Interviewer: The target is 3'-5' exonuclease domain-containing protein 2 from Cytophagales, possibly just one domain of it: MFPSQIPKEDIKHLPLMKFDGKIHLINTDDELKEAFHVMAKSDFLGFDTETKPTFNKGEYNQTALIQLSTMTDAYIIRVKELGINNHLKNLLEDREVLKIGISIRDDIKELKKLRPFRPGGFIDLNDIAAELGITQIGMRSLSGIFLKGRVSKSQQTSNWESKELTAGQLSYAATDAWICTKIYTMLQQKGYI

The starting design is a minibinder of 92 residues: NEIVEEYVEEFRDIQRQREEALQEFGPDERAFILRKAEELLELLESGTVSEEDIERFRRDIEEVYRSTGKKIVEVYADSLASLLEDFLDEAQ

Computed backbone of the complex, before any changes:
């Protein structure tokens, strides 16, 4: 059984988790089309987004990235520049390909500002955690509780609209999506879902 | 070594990403912030950085945040400190 909560002090001492699979940076419609063919065959994908931070009241930035991850391959899609094309829209609407994230309600709302779509197959791990008796929410708590691992904060507020994303930014973005995949996989393997 | 070099490169990348935002500070405050970050980077480069060094950096920058109310300095410090916390975990 999982603990209902984990103190921040205990999270601090957990080993750092880092995605070590293949990262695919998607900059073109052709690249997205090829990635779509792979992703559409998955039963589920870890999901996250990144947005360039704002520091003054009234500032807004559109979503810069969507990340979708299997256990071995992470796809980082520059959606602010590329838009949500028909392949990506179909994937986001496909109830047969689950998108597993943490605290995703606002992420989905922001993506719909880029292009309207009817979300299908989105699952928030906060809801699953609550069904399992967990009283904390969010990436860091759930990673600690489910995986006994810590996630990095170093790139959380980096410039996700940079023309050239750094290796650290790519690793961070991939890891956040993959964590969701890893949690969901573990829950399935142990029979909780 | 290769791990140190990776983290040094990322540290420098964070510094470059934030350079323009730090222009919101007066020259004395900006110089203080940059000096404290460089002191931390030197410890990383030499491989001698400790948890205590990271906590001292956080405290020094927290003083700037409290005196100015400018959240960007807290965000900057948290990015750099978190990076070095990750380094310490990975280097073990």
């Amino acid at each position: 059984m999982f603990p209902s909560q984990i103190p921040k002090e205990d999270i601090k001492h957990l080993p750092l988790m880092k995605f070590d699979g293949k990262i695919h940076l998607i900059n073109t419609d052709d690249e997205l089309k090829e990635a779509f063919h792979v992703m559409a065959k998955s039963d589920f994908l870890g999901f996250d987004t990144e947005t360039k931070p704002t520091f003054n009241k009234g500032e807004y930035n559109q979503t810069a990235l969507i990340q979708l991850s299997t256990m071995t391959d992470a796809y980082i899609i520059r959606v602010k520049e590329l838009g949500i094309n028909n392949h990506l829209k179909n994937l986001l609407e496909d109830r047969e390909v689950l998108k597993i994230g943490i605290s995703i309600r606002d992420d989905i709302k922001e993506l719909k500002k880029l292009r309207p779509f009817r979300p299908g197959g989105f699952i928030d791990l906060n809801d699953i955690a609550a069904e399992l008796g967990i009283t904390q929410i969010g990436m860091r708590s759930l990673s600690g509780i489910f995986l006994k691992g810590r996630v990095s904060k170093s790139q959380q507020t980096s410039n996700w609209e940079s023309k050239e994303l750094t290796a650290g930014q790519l690793s961070y973005a991939a890891t956040d999506a993959w964590i969701c995949t890893k949690i969901y996989t573990m829950l399935q393997q142990k029979g909780y879902i | 070594n290769e791990i140190v070099e990776e983290y040094v490169e990322e540290f420098r990348d964070i510094q470059r990403q934030r350079e323009e935002a730090l222009q919101e500070f007066g020259p004395d405050e900006r110089a203080f912030i940059l000096r404290k970050a460089e002191e931390l980077l030197e410890l990383l480069e030499s491989g001698t950085v400790s948890e205590e060094d990271i906590e001292r950096f956080r405290r020094d920058i927290e003083e700037v945040y409290r005196s100015t109310g400018k959240k960007i300095v807290e965000v900057y410090a948290d990015s750099l400190a978190s990076l070095l916390e990750d380094f310490l975990d990975e280097a073990q």

Where do they meet?

Designer: Mostly on target loops, including L14 to L16, F55 and the stretch from R150 to N159. The binder faces them with helices 1 and 4. All structures and binding outcomes here are computational predictions, not experimental measurements.

Interviewer: Round 1 changes D to V at position 89, in binder helix 4. What happens?

Designer: The modelled interaction gets much stronger. Binder D89 forms a salt bridge with target R150, whereas valine packs against that arginine. A nonpolar contact may suit this spot better than another charge, since binder D86 already pairs with R150. This design becomes the reference, the best so far, on which new mutations are made and judged.

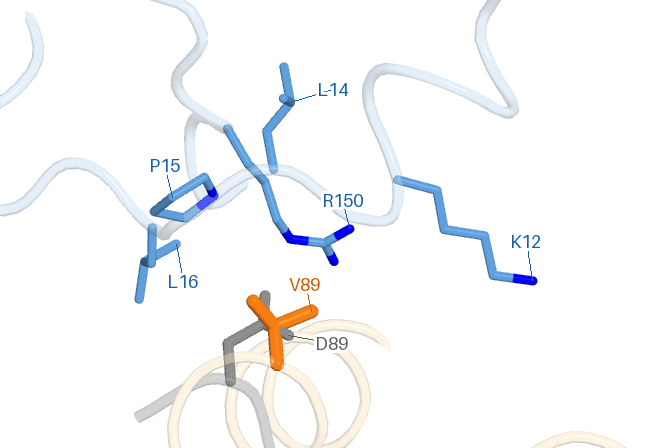
D to V at position 89, with the old side chain gray, the new one orange, and target K12, L14, P15, L16 and R150 blue. Dashes in these pictures mark polar contacts in a single prediction; the description keeps to bonds found in a majority of the models.

Interviewer: Round 2 combines V to P at position 75 with E to W at position 90, both in helix 4.

Designer: The pair underperforms badly in silico. In the reference, binder V75 rests against target F55 and T157, and binder E90 grazes target L16. The variant cannot be placed reliably, so its contacts are unknown. Proline may disrupt the helix, but the bulky tryptophan could also contribute.

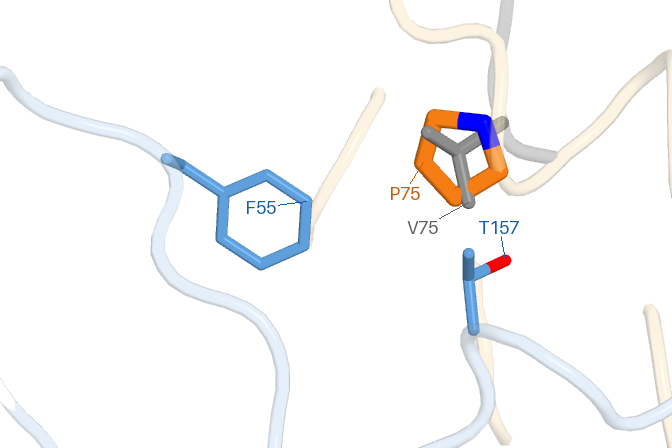
V to P at position 75, with target F55 and T157.

Interviewer: What about round 3, E to F at position 10 in helix 1 and D to G at position 86 in helix 4?

Designer: It is far inferior by the score, and no dependable bound arrangement emerges. Binder E10 normally hydrogen-bonds to target Q155. Binder D86 lies against target L16 and S152, hydrogen-bonds to that serine and forms the salt bridge with R150. Neither replacement can supply those polar side-chain bonds, and glycine may loosen the helix too.

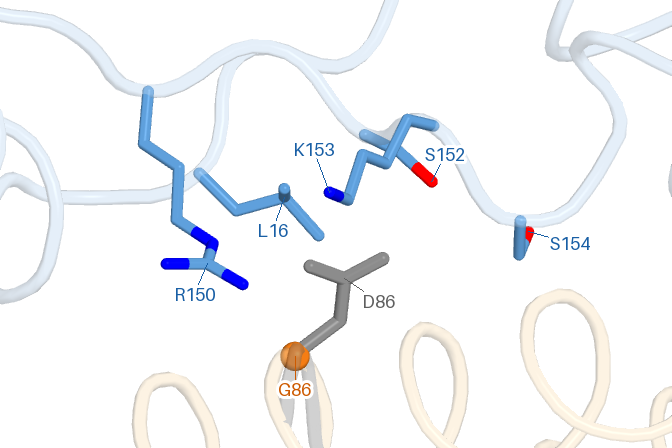
D to G at position 86, laid onto the earlier design's pose, with target L16, R150 and S152 to S154.

Interviewer: Round 4 makes two helix 4 mutations, K to R at position 71 and S to N at position 79.

Designer: The modelled interaction becomes much weaker. Arginine sits against target F55 as lysine does. Asparagine keeps serine's hydrogen bond to the target S154 backbone and adds one to T157, but binder V75 loses its packing on that threonine. The larger residue at 79 might displace the loop, though the two mutations aren't separated.

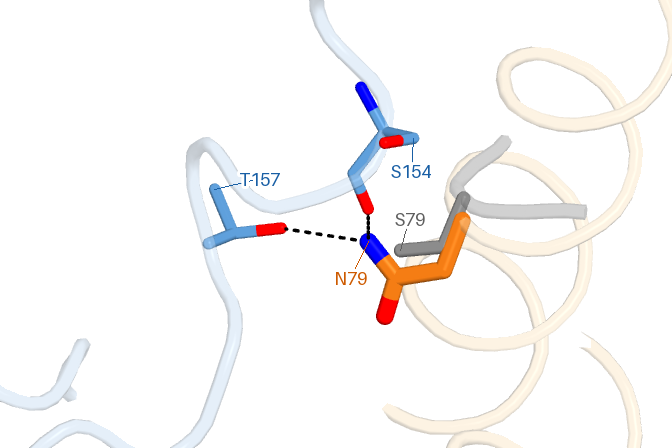
S to N at position 79, beside target S154 and T157.

Interviewer: In round 5, it's R to F at position 18 in helix 1 and S to D at position 82 in helix 4.

Designer: That variant underperforms in silico. Binder R18 hydrogen-bonds to the backbone of target T157, which phenylalanine only brushes. Aspartate at 82 lies against target K153 and S154, like the serine. Binder Q17 gains packing on target S158 and a bond to the N159 backbone, apparently without compensating. Losing arginine's bond is a plausible cause, but the aspartate can't be excluded.

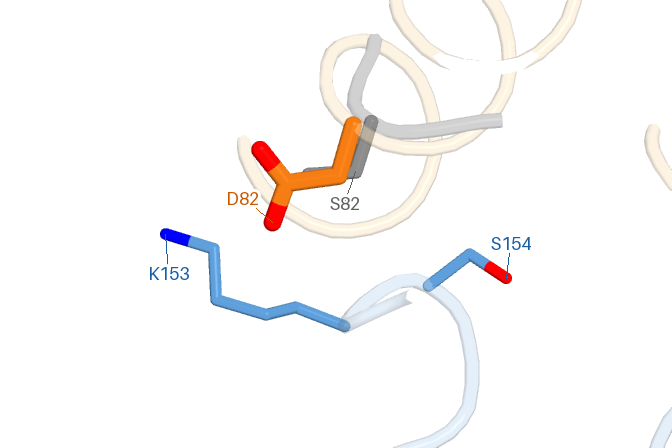
S to D at position 82, with target K153 and S154.

Interviewer: Round 6 is E to A at position 10, alone.

Designer: By the score, it is far inferior. The glutamate's hydrogen bond to target Q155 disappears, and alanine finds no lasting contact. This isolates binder position 10 and suggests that it needs a polar side chain long enough to reach the loop.

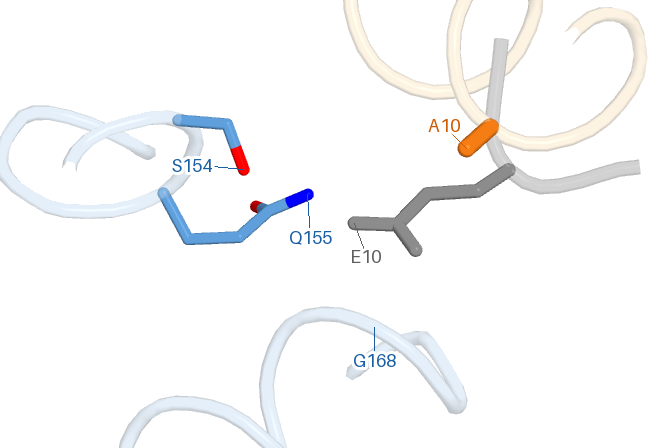
E to A at position 10, with target S154, Q155 and G168.

Interviewer: How does round 7 go, with E to Y at position 85 in helix 4?

Designer: The modelled interaction weakens sharply. Binder E85 has only marginal contact with target R150, while tyrosine packs against target K12 and bonds to R150 through its own backbone. Those added contacts don't explain the drop. One possibility is that a negative charge is useful near these basic residues even without close contact.

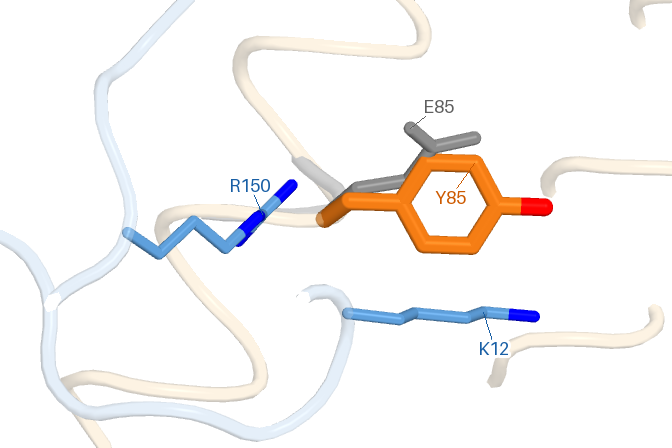
E to Y at position 85, near target K12 and R150.

Interviewer: Round 8 pairs I to V at position 72 with L to R at position 83, both in helix 4.

Designer: In silico, it underperforms by a wide margin. Binder I72 normally leans on target F55, and binder L83 on target S154. The variant's placement is too uncertain to read contacts from. A long, charged arginine may fit poorly in leucine's space, although the valine's share is unknown.

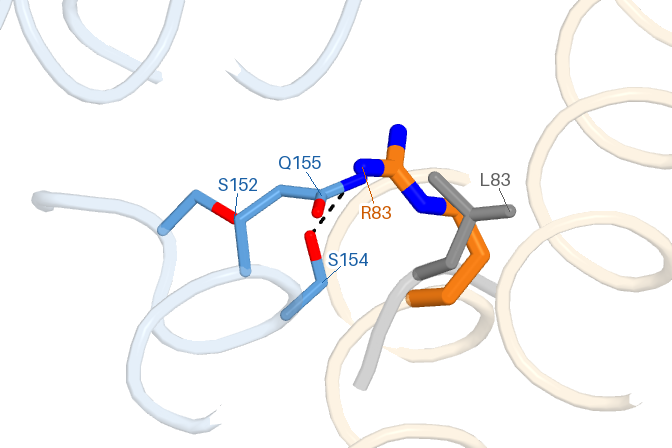
L to R at position 83, with target S152, S154 and Q155.

Interviewer: Round 9 changes D to H at position 13, in helix 1.

Designer: Histidine is inferior by the score. Both side chains rest against target T166, so the contacts offer no explanation. Aspartate's charge or smaller size may be preferred.

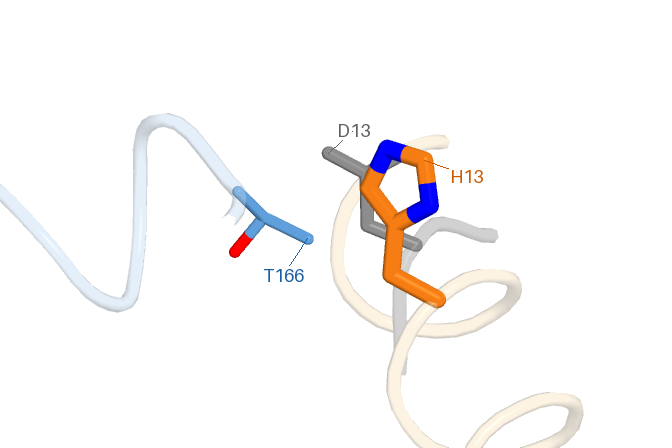
D to H at position 13, beside target T166.

Interviewer: Round 10 takes K to R at position 71 together with L to T at position 83.

Designer: The result is a much weaker modelled interaction. Binder residue 71 loses its hold on target F55, and threonine at 83 scarcely reaches target S154. Threonine is shorter than leucine and less comfortable in a helix, which may matter. Both replacements of L83 and both appearances of R71 come with large losses, but always alongside another mutation.

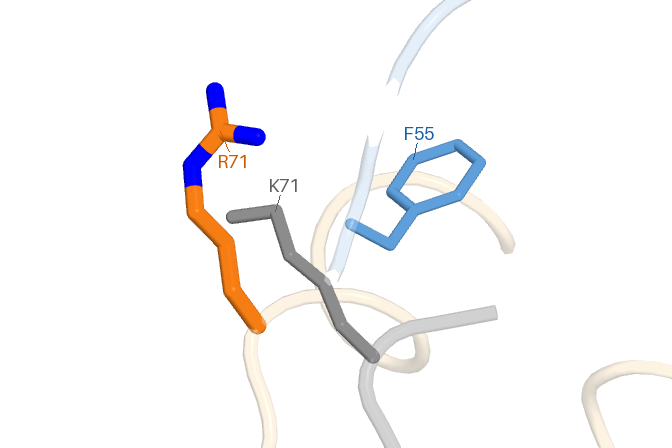
K to R at position 71, with target F55.

Interviewer: What does V to K at position 75 do in round 11?

Designer: The score is essentially unchanged, and the reference keeps valine. Lysine touches the same target residues, F55 and T157, presumably through the hydrocarbon part of its side chain. The position seems to tolerate quite different shapes.

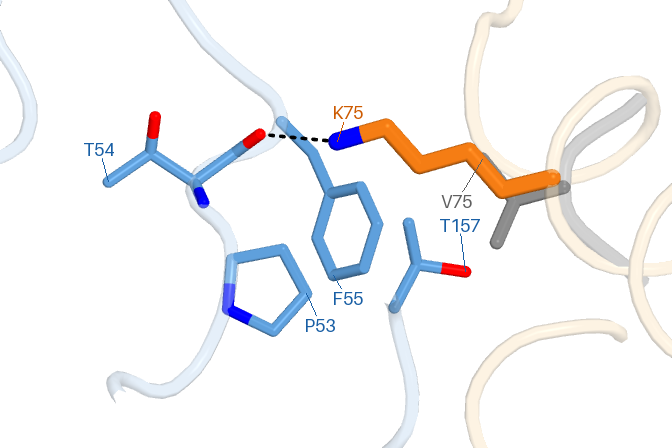
V to K at position 75, with target P53, T54, F55 and T157.

Interviewer: Round 12 is E to A at position 85.

Designer: It underperforms the reference in silico. Glutamate and alanine each just skim target R150, so direct contact doesn't account for it. Since tyrosine also loses ground here, I infer that the negative charge helps.

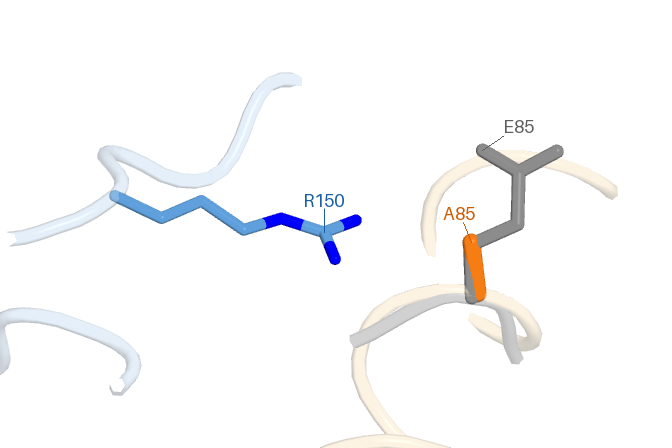
E to A at position 85, near target R150.

Interviewer: Round 13 has I to L at position 3 and Q to D at position 17, both in helix 1.

Designer: The modelled interaction gets stronger. Neither residue at binder position 3 stays in contact with the target. In the reference, binder Q17 hydrogen-bonds to target T166 and lies against it and Q169. Aspartate instead settles against target S158 and N159 and bonds to the N159 backbone. That shift seems the likelier cause, though leucine could help the helix. Both mutations join V89 in the reference.

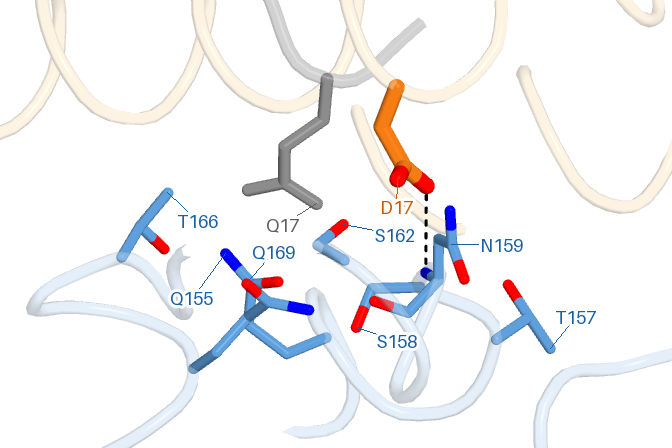
Q to D at position 17, with target residues including S158, N159, T166 and Q169.

Interviewer: Round 14 brings Y to M at position 7 in helix 1 and E to Y at position 51 in helix 3.

Designer: This pair is markedly inferior by the score. Binder Y7 lightly touches target L16, and binder E51 does the same with target K12 and H13. Neither replacement maintains a contact. Such faint contacts hardly explain so large a loss, and the binder's own packing or charge may be involved.

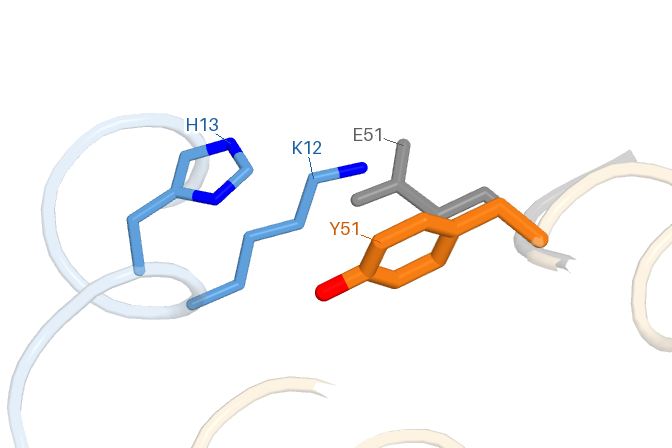
E to Y at position 51, with target K12 and H13.

Interviewer: Round 15 changes I to A at position 72 and V to A at position 75.

Designer: It outperforms the reference in silico, and both mutations are kept. Like the residues they replace, both alanines meet target F55, and the one at 75 also meets target T157. Alanine favors helices and may let the aromatic ring sit more comfortably, but neither mutation can be credited alone.

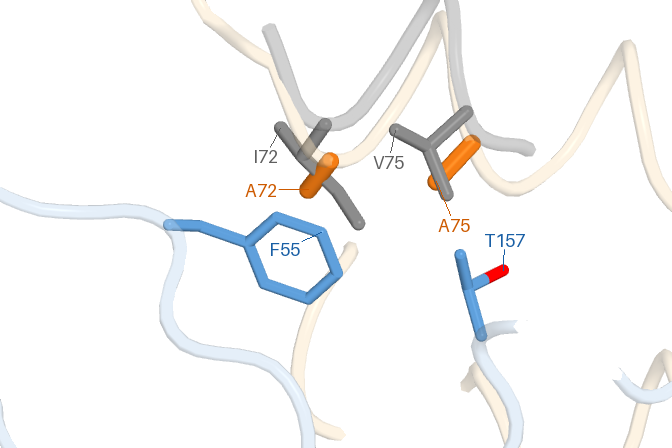
V to A at position 75 and I to A at position 72, with target F55 and T157.

Interviewer: Which design comes out best overall?

Designer: The one from round 15, far superior to the start by the score and with a confidently predicted interface. It carries L3, D17, A72, A75 and V89: NELVEEYVEEFRDIQRDREEALQEFGPDERAFILRKAEELLELLESGTVSEEDIERFRRDIEEVYRSTGKKAVEAYADSLASLLEDFLVEAQ

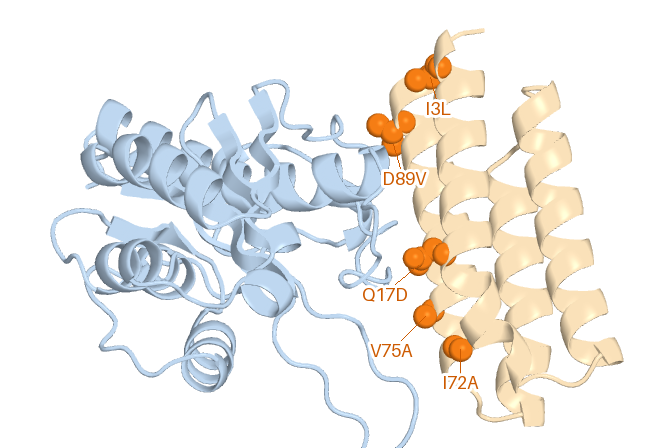
The whole final complex, with the target pale blue, the binder pale orange and side chains that differ from the start as orange spheres.

Interviewer: So what does this target want from a binder?

Designer: On helix 1, the predictions favor polar side chains that bond to the target loop. In the final model, binder E10 reaches target S154 and Q155, binder D17 the N159 backbone, and binder R18 target T157. The evidence is clearest for E10. Binder E6 adds a salt bridge with target K18, and aspartate is preferred to histidine at binder position 13.

On helix 4, they favor alanines together at 72 and 75 against target F55, with binder S79 and L83 retained against target S154. Binder E85 and D86 both end up in salt bridges with target R150. Position 89 does better with nonpolar valine, which finally rests on target P15.

The predictions argue against removing the acid at binder position 10 or 85. Less certainly, because the mutations come in pairs, they discourage proline or glycine in helix 4, and replacing binder Y7, R18, E51, K71, S79 or L83. An added contact is no guarantee of stronger predicted binding, and smaller side chains that keep their contacts can do better.